Side-chain swaps in a minibinder against a Lishizhenia DNA alkylation repair enzyme

The target was a DNA alkylation repair enzyme from Lishizhenia, possibly a single domain of it.

Target sequence: MKSFRNKLIEILPQSSEEQRKAMAIEMMRSQCLPSQFKDLLLCEKTGRRFSWMISNLAQLNPEYLVRDLPTLWEIAEKVEGFDFKSSFTNYWRYCGVPSSQETIAINYLMEVLEKNKHTTTIQSRALRVMQKVILQHPDLSQELVAILIANYPLYERGMQQRVGKFLKHKKSELLQFALFIFLF

Starting binder sequence: MKKVIEEAKEFLKEYFKRNGDKKSYVRVLRLLEFLEKAASRRYERLKEELEESGENDEELKEEIKKAEEKLIILAPLKEFVRELMEEAEKR

Predicted complex (target, then binder):
Amino acid sequence: MKSFRNKLIEILPQSSEEQRKAMAIEMMRSQCLPSQFKDLLLCEKTGRRFSWMISNLAQLNPEYLVRDLPTLWEIAEKVEGFDFKSSFTNYWRYCGVPSSQETIAINYLMEVLEKNKHTTTIQSRALRVMQKVILQHPDLSQELVAILIANYPLYERGMQQRVGKFLKHKKSELLQFALFIFLF
Amino acid sequence: MKKVIEEAKEFLKEYFKRNGDKKSYVRVLRLLEFLEKAASRRYERLKEELEESGENDEELKEEIKKAEEKLIILAPLKEFVRELMEEAEKR
Repeated sequence: MKSFRNKLIEILPQSSEEQRKAMAIEMMRSQCLPSQFKDLLLCEKTGRRFSWMISNLAQLNPEYLVRDLPTLWEIAEKVEGFDFKSSFTNYWRYCGVPSSQETIAINYLMEVLEKNKHTTTIQSRALRVMQKVILQHPDLSQELVAILIANYPLYERGMQQRVGKFLKHKKSELLQFALFIFLF
Repeated sequence: MKKVIEEAKEFLKEYFKRNGDKKSYVRVLRLLEFLEKAASRRYERLKEELEESGENDEELKEEIKKAEEKLIILAPLKEFVRELMEEAEKR
């Protein structure tokens, strides 16, 4: 723990992608969870790069990370200096949404899609997670499509293409009618 | 504006001929309610953005007008679906 913590402090601030992948592997070998290093997430010098390392961990071993996501979200509520919450679009993409976080995640993801204050990358990840969520919660499908249709003209072209593909895949004359109303 | 509303009403009449069960009316009403809510939030956000910009952004003014037009269209469509649902329930 002490040796690994000191290595994180030293390496993270200017870490390369390869260094972060190596640290994610070492974290698993040490049987540590990212939430055990809350101070490094709250620290402006290490926090952003640590959030990127956690994305590497999510990709390498989603089952290892998923159990820590509720605690990490509690930390994200306190993080300042960078947008740690938006990283969860990537964590949930790989790990799935833990059952204890469903309401929190749905509310946040819908906000990302509605408010248009994030990059196309973050918005695309949010849509991808919501596509999986509505498979388990079909009652949310109408609200999701309404948000996407109503905000379609404001999205950047890349996001418009992804939303358009999603809506066409639904093969619904009612949704095409709704899109027609909002396009003209 | 009236032309778009009349075209939308015609679509809905034909849609309910093919989908005339009670669940279909409720589903369409719920969709229209969600669309109205999302359009209203978009309208309010755009107005706030315009105020912050000094109220001289022609592109924002045009987007606000478009958002307002969607709200004007959605209200009578919701009432129309409610009327159609009531008529169907009497049968």

All structures and binding outcomes described here were computed, and none was measured.

Trial 1. A38Y, in helix 2 of the binder, was predicted to impair binding relative to the starting design. The alanine had only grazed target E114, A146, I147 and A150. Tyrosine added a large ring and a hydroxyl, but the variant could not be placed reliably on the target, so why it fared worse in this background remained unclear.

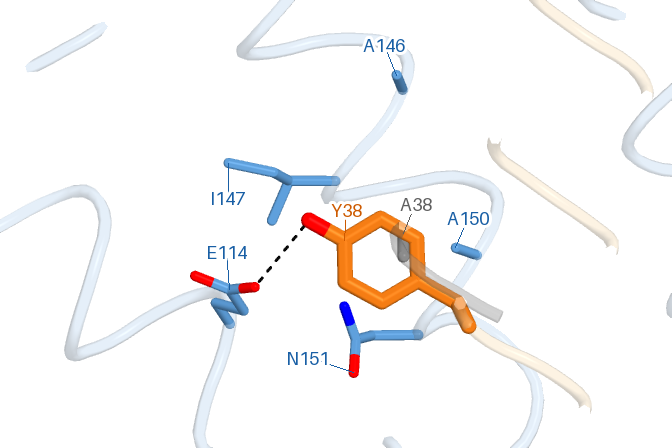
A38Y near target E114, A146, I147 and A150, with the old side chain gray, the new one orange and target residues blue. Only one of the repeated predictions is pictured each time, with dashes for its possible hydrogen bonds; the description keeps to bonds found in a majority of the models.

Trial 2. With R45K, also in helix 2, predicted binding was weaker than for the starting design. The arginine had lain against target K115 and hydrogen-bonded to N151 and the E114 backbone. The variant's pose was uncertain, but lysine, which keeps the charge without the branched guanidinium group, probably could not bridge both partners.

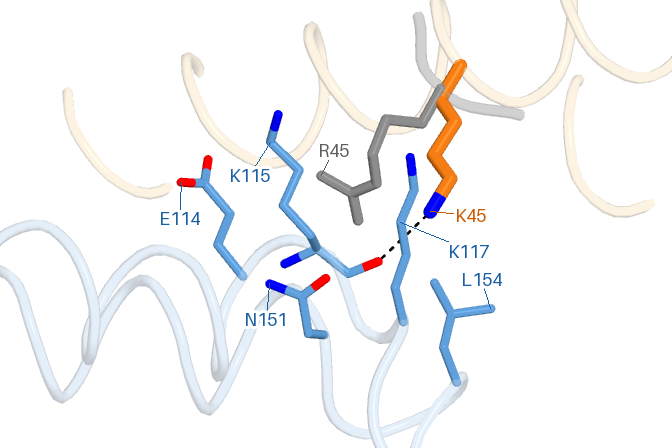
R45K with target E114, K115 and N151.

Trial 3. F11L+L31E was expected to be a much weaker binder. In helix 1, F11 had rested on target E173, L174 and F177, while L31 in helix 2 also met L174. No dependable pose emerged. Losing a ring and bringing a charge to a nonpolar patch could each have been costly, and the trial did not separate them.

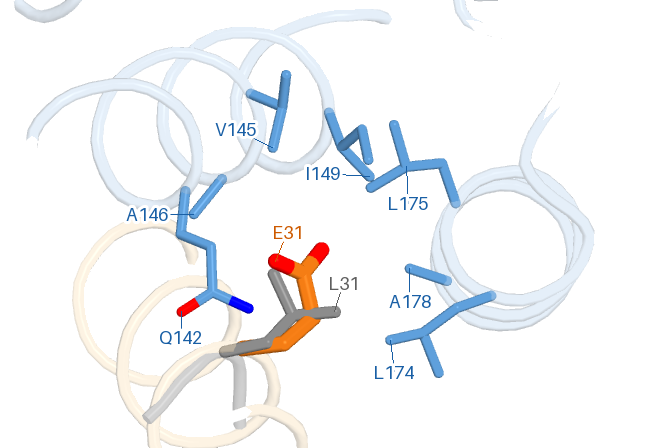
L31E, overlaid on the earlier design's pose, near target L174, L175 and A178.

Trial 4. F34H, in helix 2, left predicted binding essentially unchanged, and the starting design remained the current lead. Histidine lay against target Q142 and E143 just as phenylalanine had. This polar surface apparently accepted either flat ring.

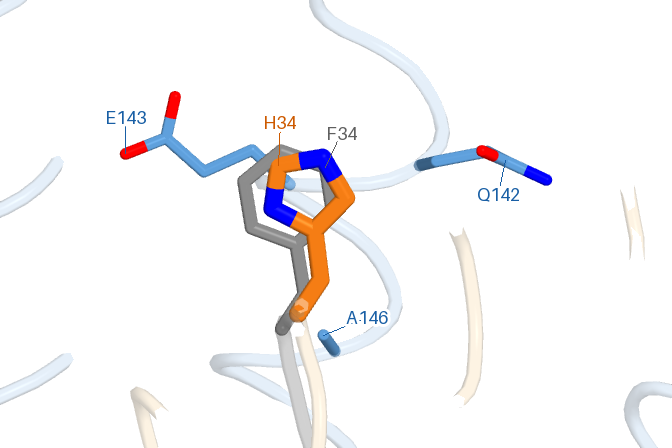
F34H beside target Q142, E143 and A146.

Trial 5. L12Q, in helix 1, was far inferior by the score. The leucine had made only marginal contact with target F177, and the variant had no trustworthy pose, so the contacts did not explain so large a loss. The leucine may have supported the binder's own hydrophobic packing, a role poorly suited to a polar amide.

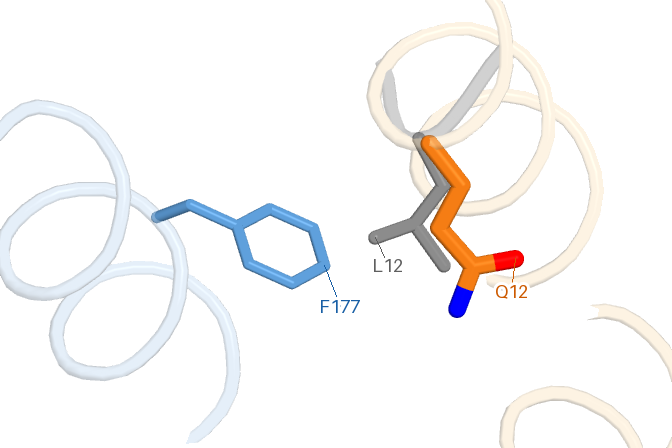
L12Q, overlaid on the earlier design's pose, near target F177.

Trial 6. R18W+L74T was predicted to impair binding. R18 in helix 1 had formed a salt bridge with target E173, and L74 in helix 3 had leaned on target F182. Tryptophan cannot supply that charge, and threonine offers less nonpolar surface than leucine. The pose was unresolved, and either swap could have been responsible.

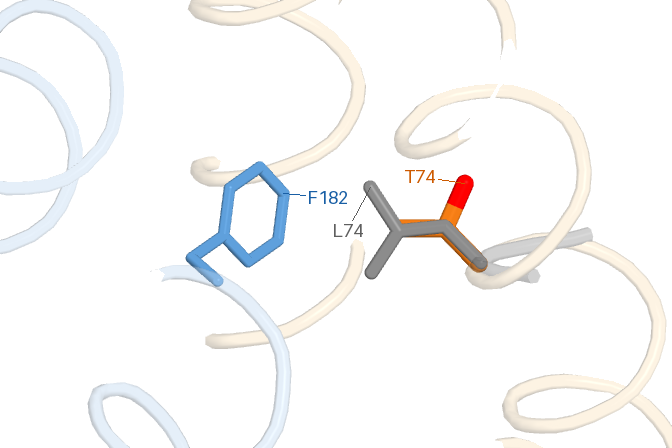
L74T beside target F182.

Trial 7. Predicted binding was weaker with F11D. The swap replaced the ring covering target E173, L174 and F177 with a short, negatively charged side chain. Although the model gave no reliable placement, loss of the ring was a plausible cause, perhaps compounded by repulsion from E173.

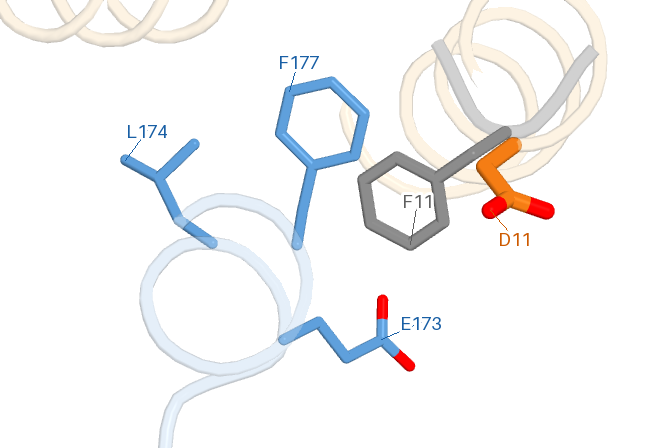
F11D with target E173, L174 and F177.

Trial 8. F11H was inferior to the starting design by the score, and its position on the target was uncertain. Histidine kept a ring, but a smaller and more polar one. That had been tolerated at binder position 34, whereas the largely nonpolar site around target L174 and F177 seemed to need phenylalanine's broader hydrophobic face.

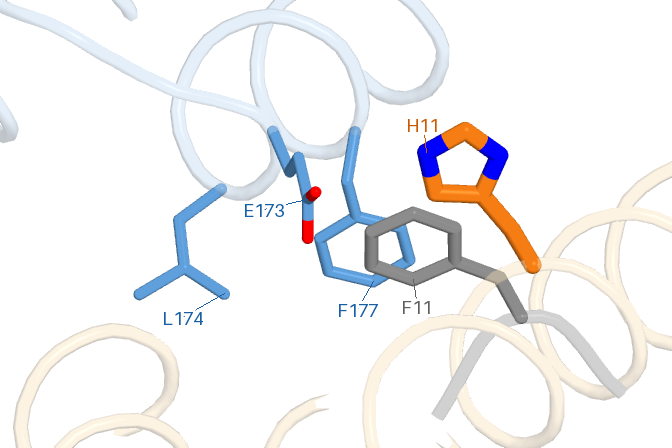
F11H near target E173, L174 and F177.

Trial 9. V28T, in helix 2, was predicted to improve binding, and the variant became the current lead. Threonine has nearly the shape of valine, with a hydroxyl replacing one methyl, and it kept the contact with target L174. No new hydrogen bond to the target appeared, so the contacts left the gain unexplained.

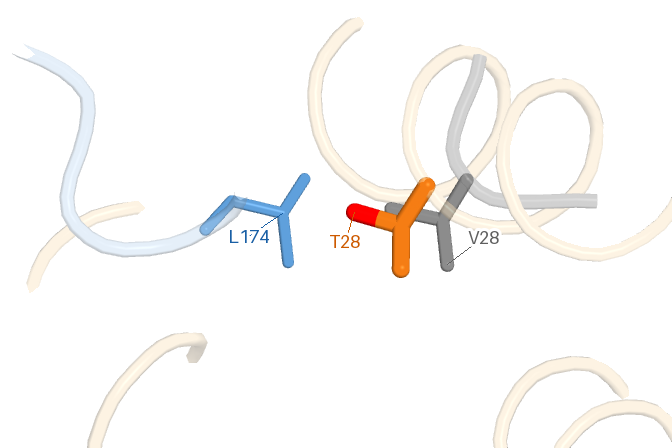
V28T beside target L174.

Trial 10. F11M was expected to be a much weaker binder than the current lead. Methionine retained target F177 and reached F180 but lost E173 and L174. Elsewhere, binder E7 met target F180 and binder I73 met target I181, while binder L31 lost contact with target L175. The added contacts evidently did not compensate, suggesting that position 11 needed the ring's shape as well as its hydrophobicity.

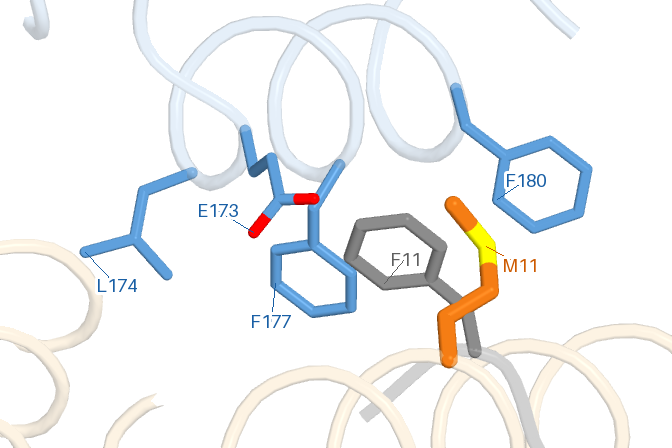
F11M among target E173, L174, F177 and F180.

Trial 11. For F11I+R18I, predicted binding was much weaker, and no credible pose was found. These helix 1 swaps removed both the ring over target E173, L174 and F177 and the charge paired with E173. The result agreed with the earlier trials at both positions, although it could not be assigned to either swap.

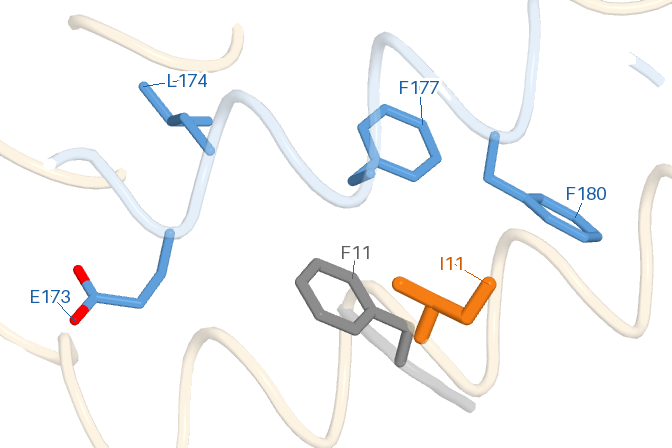
F11I with target E173, L174, F177 and F180.

Trial 12. A8F, in helix 1, was predicted to improve binding greatly, and it joined V28T in the current lead. Alanine had reached only target F177, whereas phenylalanine also covered F180 and I181. The ring probably buried a hydrophobic patch that the methyl group had left mostly open, outweighing the accompanying loss of contact between binder F11 and target L174.

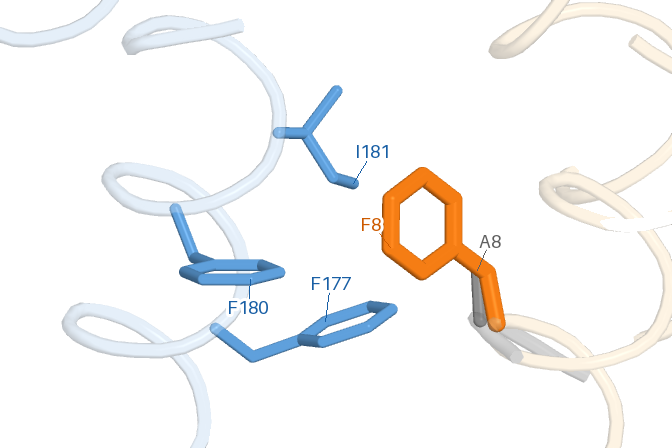
A8F beside target F177, F180 and I181.

Trial 13. R42F, in helix 2, was inferior to the current lead by the score. Phenylalanine preserved the packing against target L154 but could not make the arginine's hydrogen bond to the A150 backbone. Binder K70 also lost its hydrogen bond to the backbone of target I181. Position 42 thus appeared to need a hydrogen-bond donor in addition to nonpolar bulk.

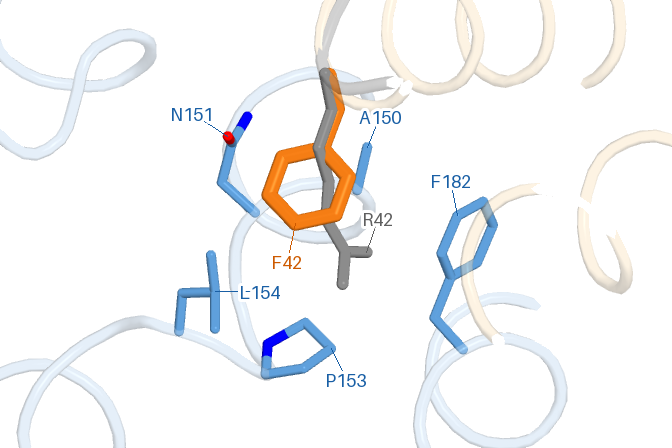
R42F near target A150, N151, P153 and L154.

Trial 14. L35K, in helix 2, was predicted to impair binding severely. The leucine had nestled among target A146, I149 and F182, all nonpolar. The variant could not be positioned with confidence, but the cost of burying a charged amine in that pocket was a likely explanation.

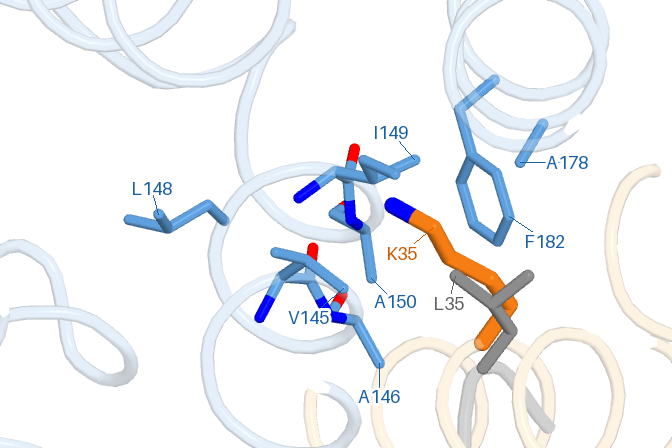
L35K, overlaid on the earlier design's pose, near target A146, I149 and F182.

Trial 15. With F34I, predicted binding was much weaker. Isoleucine kept target Q142 and E143 and added A146, and binder R41 gained a salt bridge to E143. However, the backbone hydrogen bonds linking binder R27 to target Q142 and binder K70 to target I181 disappeared. Since histidine had been tolerated here, a flat ring may have seated helix 2 better than a β-branched side chain.

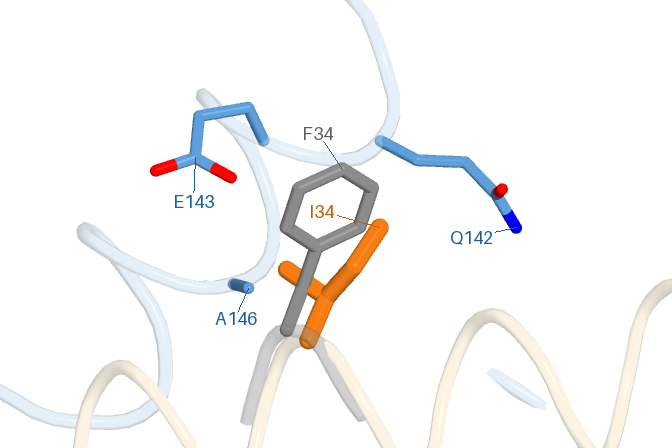
F34I with target Q142, E143 and A146.

Trial 16. A38Y+E63H was expected to be a stronger binder than the current lead, and both swaps were kept. Where alanine had made little contact, Y38 packed against target E114, E143 and I147 and hydrogen-bonded to E143. In helix 3, H63 settled against target L154, which the glutamate had only brushed. Binder F34 also reached target A146, and binder K37 formed a salt bridge with target E143. A38Y alone had been inferior in trial 1, before V28T and A8F were present. The gain could therefore have come from E63H, from the pair together, or from tyrosine in the changed background.

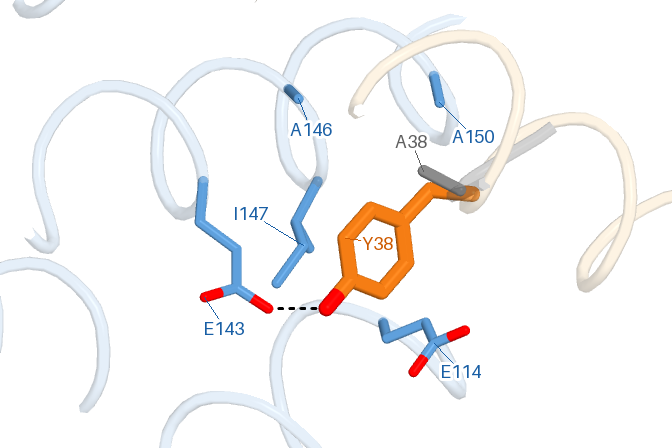
A38Y among target E114, E143, A146, I147 and A150.

The best design overall carried A8F+V28T+A38Y+E63H. Its predicted binding was much stronger than that of the starting design, and its interface was modelled with confidence.

Final binder sequence: MKKVIEEFKEFLKEYFKRNGDKKSYVRTLRLLEFLEKYASRRYERLKEELEESGENDEELKEHIKKAEEKLIILAPLKEFVRELMEEAEKR

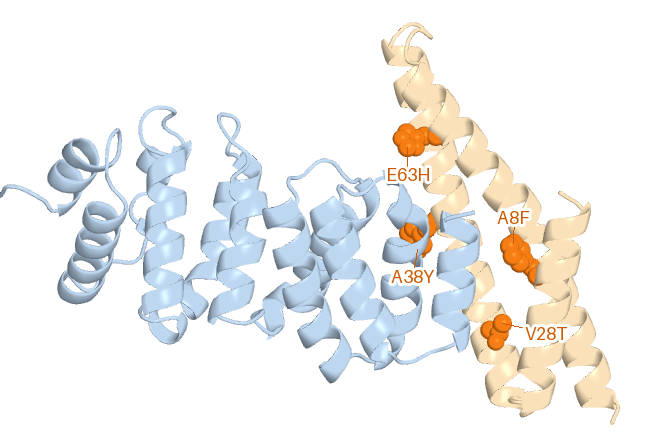
The final complex, with the target pale blue, the binder pale orange and the side chains that differ from the start as orange spheres.

Overall, the predictions favored a binder that covered the target's nonpolar stretch from L174 to F182. This called for phenylalanine at binder position 8, against target F177, F180 and I181, and at position 11, against target E173 and F177. Leucine at binder position 35 filled the pocket formed by target A146, I149 and F182. Binder leucines 12, 31 and 74 completed the nonpolar cover, although the last two were changed only alongside other swaps. At position 28, beside target L174, threonine was preferred to valine.

On the more polar surface, the predictions favored a flat ring at binder position 34, over target Q142 and E143, and arginines at 42 and 45 to hydrogen-bond with target N151 and the backbone of A150 and E114. Binder Y38 and H63 were supported only as a pair in the improved background. The salt bridge from binder R18 to target E173 also seemed worth keeping, though it was never tested alone.

The predictions argued against every tested replacement of binder F11, polar or charged side chains at 12 and 35, isoleucine at 34, and giving up either arginine at 42 or 45. They also cautioned against new contacts gained at the expense of existing backbone hydrogen bonds.